Mutating a minibinder against alkylmercury lyase

This site on alkylmercury lyase from Micrococcales is made almost entirely of loops, where nonpolar side chains lie among exposed backbone groups and an acidic side chain. A binder has to cover the greasy patches while giving the polar groups partners in place of water.

Target sequence: MRIEVLYFEGCPNSAEACQRTEVALAALGWGKVAVHMREMRTAEDTKGTPFAGSPTISVDGRDIFPGANPASDLSCRIYQTPNGVAGLPTVDQLKEALINTGL

Starting minibinder, 89 residues: SLALALIKRKRADRIAIKYLDKIQKLIVKFKDAKSKKDKEKYKKKAEKAMKEFKDFLDEMEAKGILPKESYDYLRFLLKHQRAIVKKYS

Backbone model:
């Protein structure tokens, strides 16, 4: 099982996305599973990945928040949260998404 | 009331998402355009939609409808989208 945060340099949310994913995993009893940061440096880097804007969180190469269109460049992602449109999912949203992927 | 404020916030979120979807689609058409005429057409449409979106965001912030965090992020996202259009111009 491989968990990645796909991001671009300068994204204001990439480190917090990693932290929230770690918190969500710990809450599910998977606190020893590492979260890998994967930088998208160019539009070419996004090919063959589930990147749908920074940050994208994936498990085994699949976006855990399906329905977003894949990005063809280093774009920003939006999430609908209970607190409004944001650049990050909440910890609760991450927990639900991880459960739905079959963890 | 608290309920009315939530309804206005959720409506603004839906409109913002529609703008973002529209702008994203126009940027893809701009990048993929094969003629100079089509490329300029989609660039102009994207820039118009971006201006409309900026005006909408500024209005929603001024009225206190969007939370500051949402406004700040959406303005960052819009600025980033403009940079992508400039990159491929």

Every structure and every effect on binding here comes from computation, with nothing measured. The binder faces the target with helices 1 and 3, and each step mutates the parent, meaning the best design so far.

1. What does F76W do in helix 3, where the binder's Phe76 rests against target Pro12 and Cys76? Predicted affinity is about the same, and the parent stays. Tryptophan keeps those contacts and adds target Phe8 and Cys11, so the extra ring surface seems to bring little benefit.

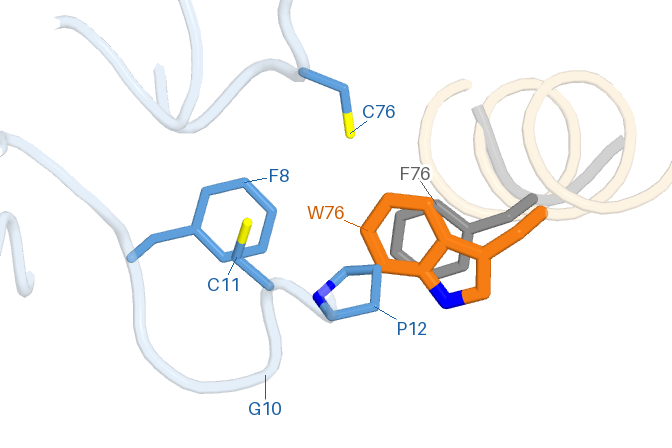
F76W, with the old side chain gray, the new one orange, and target Phe8, Cys11, Pro12 and Cys76 among the residues in blue. Dashes in these pictures mark polar contacts in a single prediction; some don't hold up in repeat predictions, and the text doesn't count them.

2. How does D13H fare in helix 1, where binder Asp13 lies against target Val85? It is predicted to impair binding severely and is dropped. The variant cannot be placed reliably on the target, so whether the added bulk or the lost charge matters is unclear.

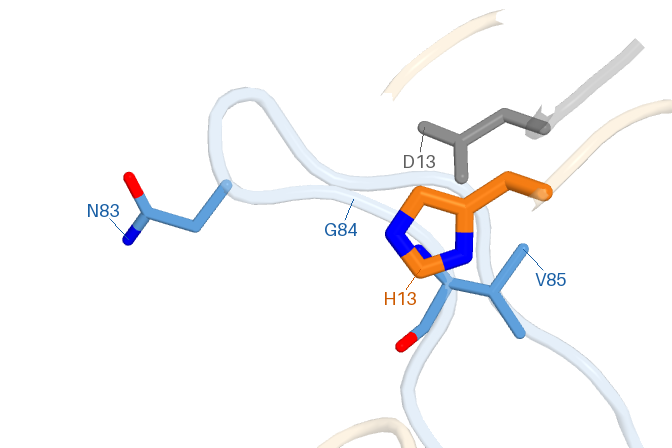
D13H beside target Asn83, Gly84 and Val85.

3. Does Q24D matter, given that binder Gln24 in helix 1 has no lasting contact with the target? The variant is predicted to bind more tightly and becomes the parent. Aspartate makes no lasting contact either, so the contacts do not explain the gain.

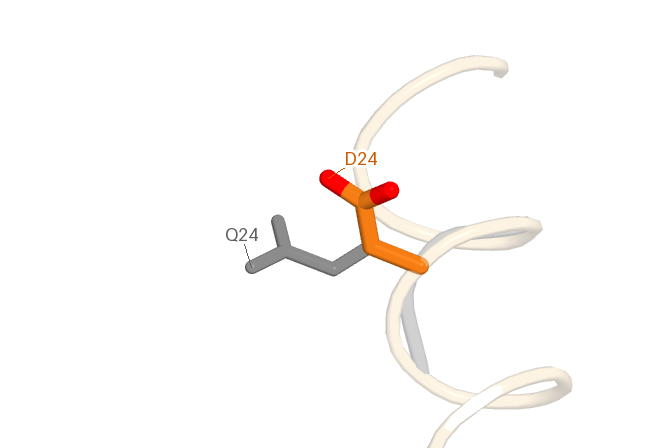
Q24D, with the old binder laid onto the new pose and no target residue near enough to draw.

4. What follows from I84R, at a helix 3 isoleucine with no regular target partner? Predicted affinity is lower, and the mutation is set aside. The arginine forms a salt bridge with target Asp73, which in this parent may not repay the cost of stripping water from the charges.

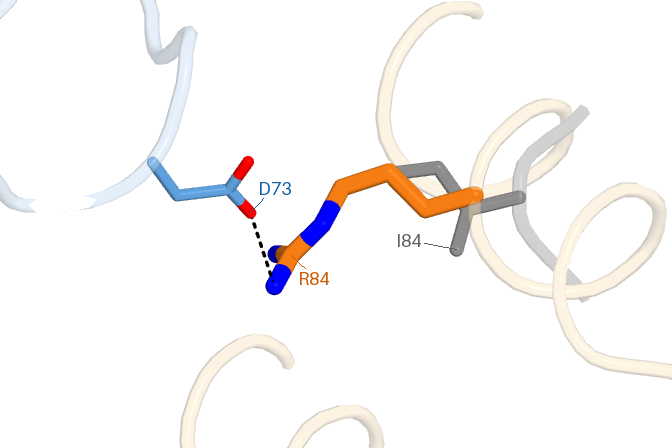
I84R beside target Asp73.

5. What about Y73L in helix 3, where binder Tyr73 touches target Pro12, Ala86 and Gly87 and hydrogen-bonds to the backbone of target Arg77? The variant is predicted to bind far more weakly, so tyrosine stays. Leucine meets target Ile78, Ala86 and Gly87 but has no hydroxyl for the hydrogen bond, a likely cause. Binder Arg9 and Leu74 also lose their contacts, while Asp13 and His80 gain some.

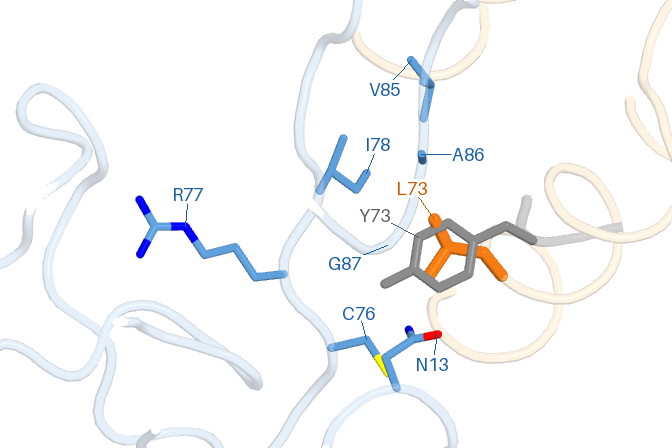
Y73L among target Arg77, Ile78, Ala86 and Gly87.

6. How does F76R affect a position where the parent's ring covers target Cys11, Pro12 and Cys76? Predicted affinity is much lower, and the parent is kept. Arginine touches only Pro12, suggesting that a flexible, charged side chain covers this nonpolar patch poorly.

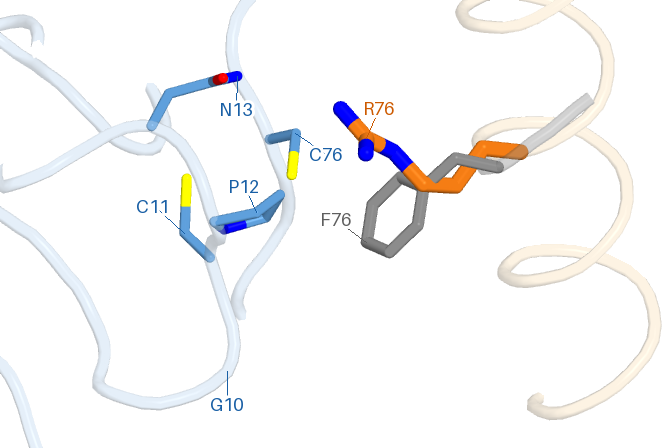
F76R near target Cys11, Pro12 and Cys76.

7. What happens with Y73M/F76H, which replaces both the tyrosine bonded to target Arg77 and the phenylalanine over target Pro12 and Cys76? The pair is predicted to impair binding greatly and is discarded. No dependable model of the complex emerges, and the loss cannot be assigned to either mutation alone.

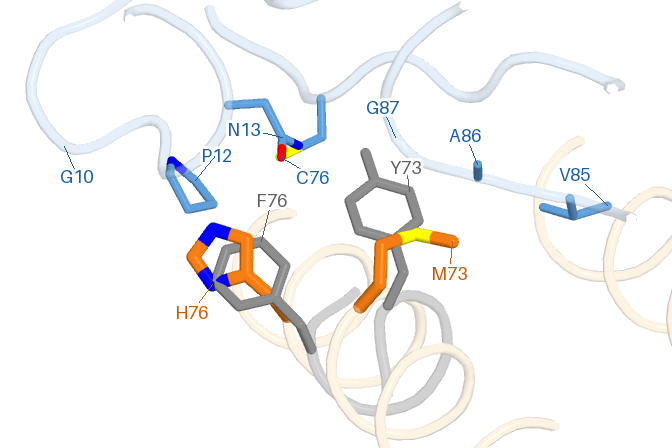
Y73M/F76H with target Pro12, Cys76, Ala86 and Gly87.

8. How does Y73V compare with the parent, whose tyrosine reaches target Pro12 and the Arg77 backbone? Predicted affinity is far lower, so the parent stands. Like leucine, valine contacts target Ile78, Ala86 and Gly87 without bonding to Arg77, and binder Arg9 loses its bond to target Pro82. Nonpolar contact alone appears insufficient here.

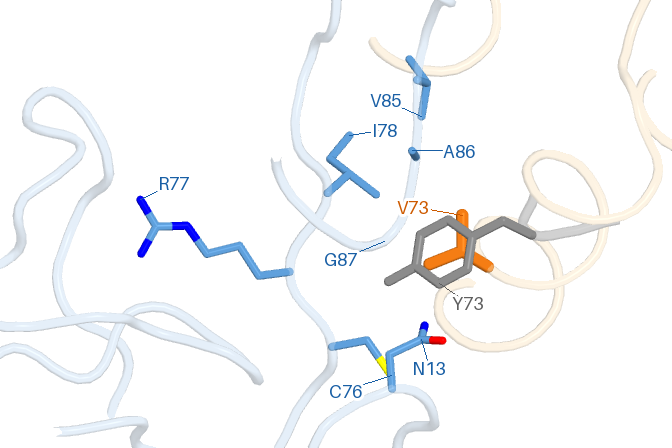
Y73V among target Arg77, Ile78, Ala86 and Gly87.

9. What comes of D13V/Y73G, changing the aspartate against target Val85 and the tyrosine against target Ala86 and Gly87? This variant is predicted to bind much more weakly and is not kept. Its placement on the target is uncertain. Losing the whole tyrosine side chain is a plausible cause, though D13V may contribute.

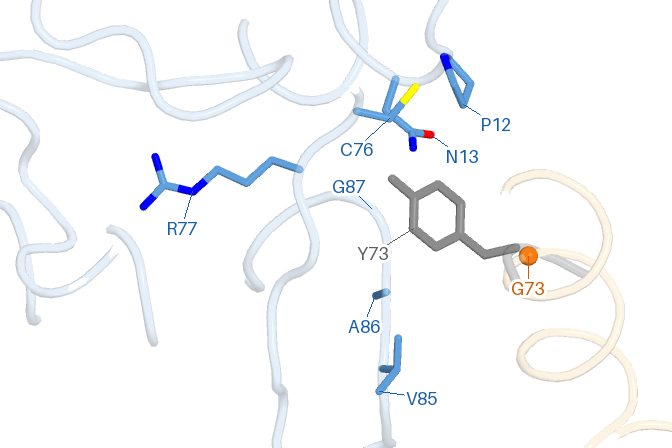
Y73G, with the variant laid onto the earlier design's pose, near target Pro12, Arg77, Ala86 and Gly87.

10. What is the effect of K8R/Y73L, involving a helix 1 lysine without a stable target contact and the tyrosine bonded to target Arg77? Predicted affinity is far lower than the parent's, and neither mutation is retained. Binder Arg8 finds no partner, and leucine sits as in step 5, where Y73L alone suffices for a large loss.

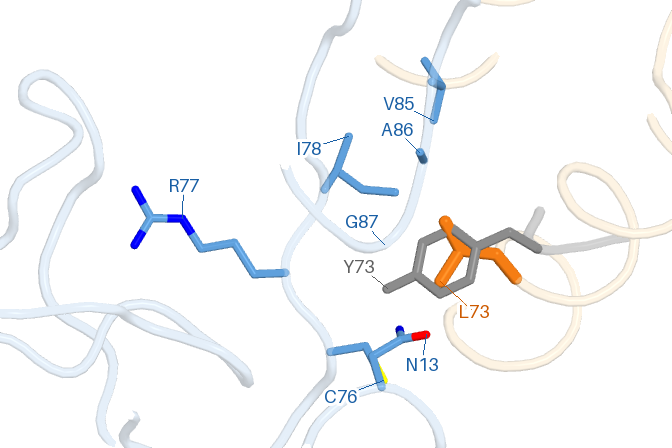
Y73L in the double mutant, near target Arg77, Ile78, Ala86 and Gly87.

11. How does K31R/L77V fare, when the parent's Lys31 in helix 1 has no persistent contact and its Leu77 in helix 3 touches target Cys76 and Ile78? The pair is predicted to improve binding greatly and is carried forward. Arginine forms a salt bridge with target Asp73 and a hydrogen bond to the target's Ser72 backbone, while valine keeps only Cys76. Binder Tyr73 now reaches target Ile78, and binder His80 engages target Cys76 and the Leu74 backbone. The smaller valine may let its neighbours settle closer, but the two mutations' shares cannot be separated.

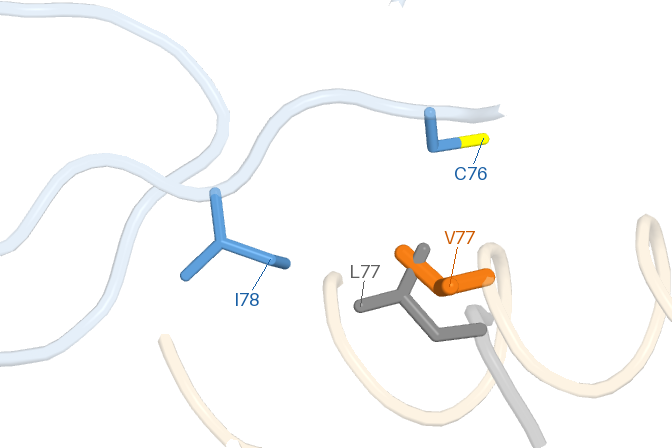
L77V beside target Cys76 and Ile78.

12. What does H80M do in helix 3, where binder His80 lies against target Phe8 and Cys76 and hydrogen-bonds to the target's Leu74 backbone? It is predicted to impair binding, so histidine stays. Methionine preserves the packing but lacks the hydrogen bond, which probably matters. Binder Arg9 also loses its backbone bond and Arg31 its salt bridge, although binder Lys87 pairs with target Asp73.

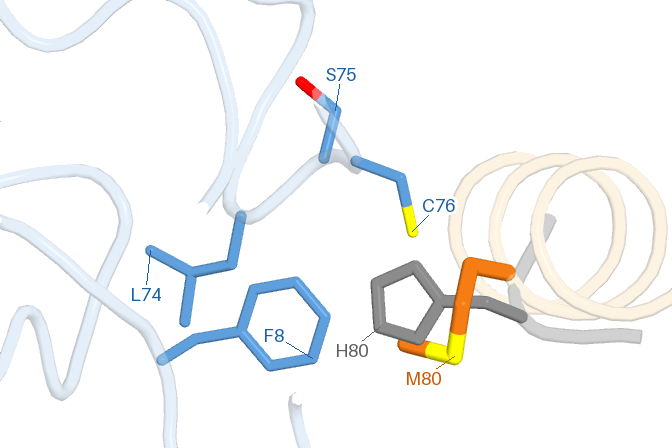
H80M among target Phe8, Leu74, Ser75 and Cys76.

13. What about H80M/Y88F, which changes that histidine along with the helix 3 tyrosine that touches and hydrogen-bonds to target Asp73? The variant is predicted to bind more weakly and is dropped. Methionine again misses the backbone bond, and phenylalanine has no lasting contact, while binder Val28 gains one with target Ser72. Since H80M alone is unfavorable, the cost of Y88F is uncertain.

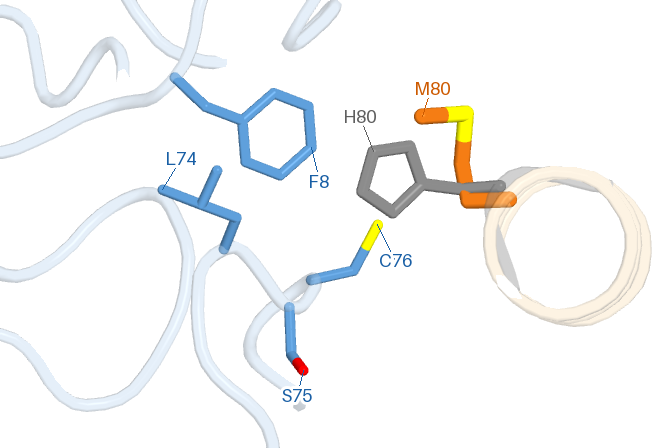
H80M in the double mutant, near target Phe8, Leu74 and Cys76.

14. How does I84R behave in the present parent, whose Ile84 only grazes target Asp73 and Leu74? Predicted affinity is higher, and this variant becomes the parent. Arginine makes the salt bridge seen in step 4 but now also lies against target Asp73 and Ser75. The intervening K31R/L77V may allow a snugger fit, which would explain the reversal.

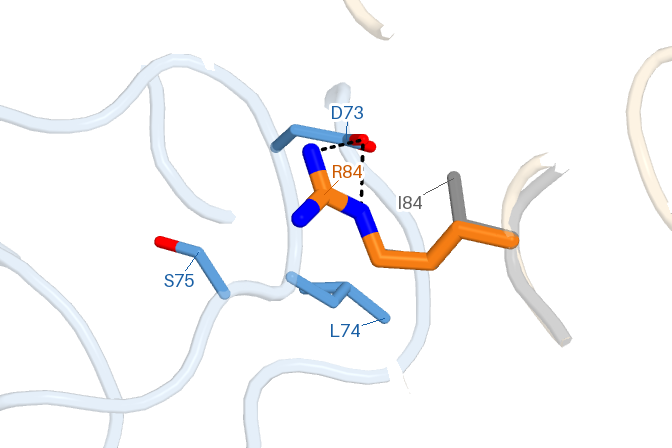
I84R beside target Asp73, Leu74 and Ser75.

15. What results from S70Y in helix 3, where binder Ser70 touches target Val85 and hydrogen-bonds to its backbone? The mutation is predicted to impair binding, and serine stays. Tyrosine spreads across target Asn83 to Ala86 and bonds to the Asn83 backbone instead, while binder Arg9 loses target Pro82 and Gly84. The large ring seems to displace better interactions than it adds.

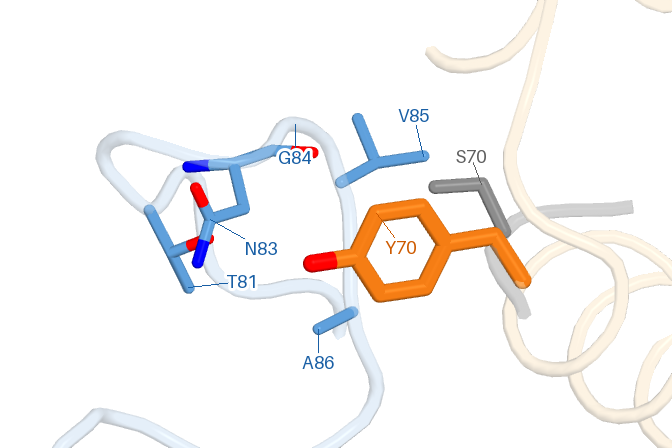
S70Y along target Asn83, Gly84, Val85 and Ala86.

16. Does A83K make a difference, at a helix 3 alanine with no consistent target contact? Predicted affinity is essentially unchanged, and the parent remains. Lysine also finds no partner, so its charge probably stays in solvent.

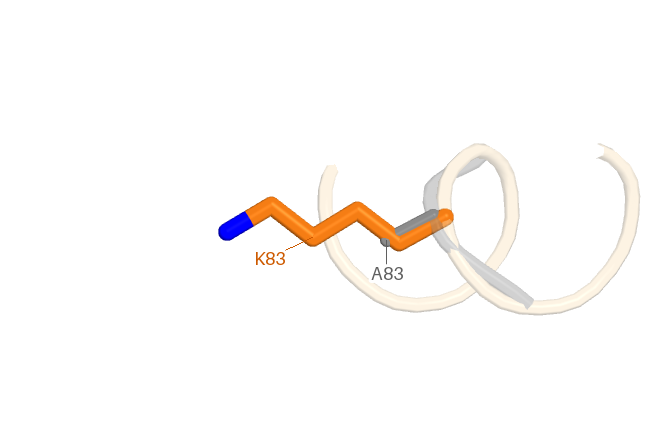
A83K, with no target residue near enough to draw.

17. What does V28N/R31K do in helix 1, where binder Val28 brushes target Ser72 and Asp73 and binder Arg31 bonds to both? The variant is predicted to bind about as tightly, so the parent is kept. Asparagine remains marginal, and lysine touches Asp73 without the arginine's bonds. Binder Phe76 gains target Phe8, while binder Arg84 loses target Ser75. Those bonds seem dispensable here, perhaps because Arg84 also pairs with Asp73.

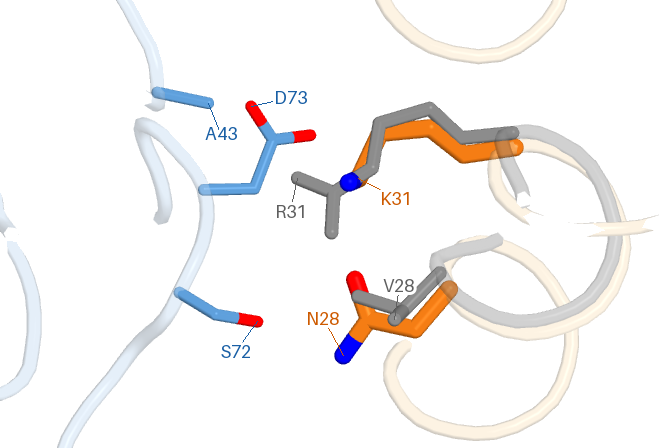
V28N/R31K near target Ala43, Ser72 and Asp73.

The best design comes from step 14. It carries Q24D/K31R/L77V/I84R and is predicted to bind far more tightly than the start, with a confidently modelled interface.

Final sequence: SLALALIKRKRADRIAIKYLDKIDKLIVKFRDAKSKKDKEKYKKKAEKAMKEFKDFLDEMEAKGILPKESYDYLRFVLKHQRARVKKYS

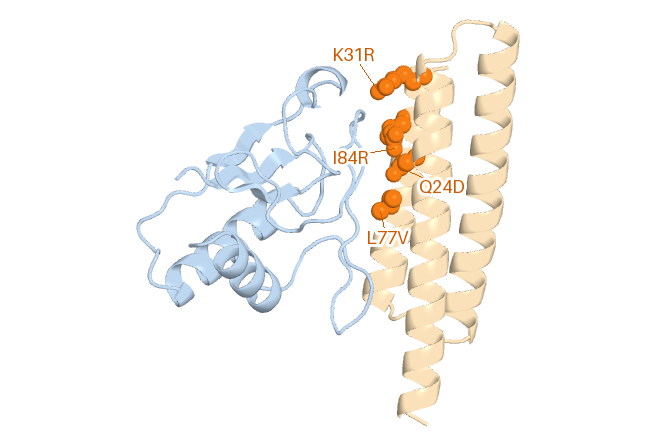
The final complex, with the target pale blue, the binder pale orange and the side chains that differ from the start as orange spheres.

The predictions favor a helix 3 that combines packing with hydrogen bonds to the target's backbone: a small serine at binder position 70 for target Val85, tyrosine at 73 for target Arg77, and histidine at 80 for target Leu74. Binder position 76 suits a nonpolar aromatic ring, either phenylalanine or tryptophan. In helix 1, binder Arg9, Asp13, Ile17 and Leu20 line the target loop from Ile78 to Val85, and binder Asp24 helps for reasons the contacts leave open.

Binder Val77 and Arg31 are favored as a pair, and Arg84 only once that pair is present, joining Arg31 and Tyr88 around target Asp73. The predictions disfavor aliphatic residues at binder position 73, arginine at 76, histidine at 13, tyrosine at 70 and methionine at 80. In these variants, added packing does not make up for giving up the backbone hydrogen bonds of helix 3.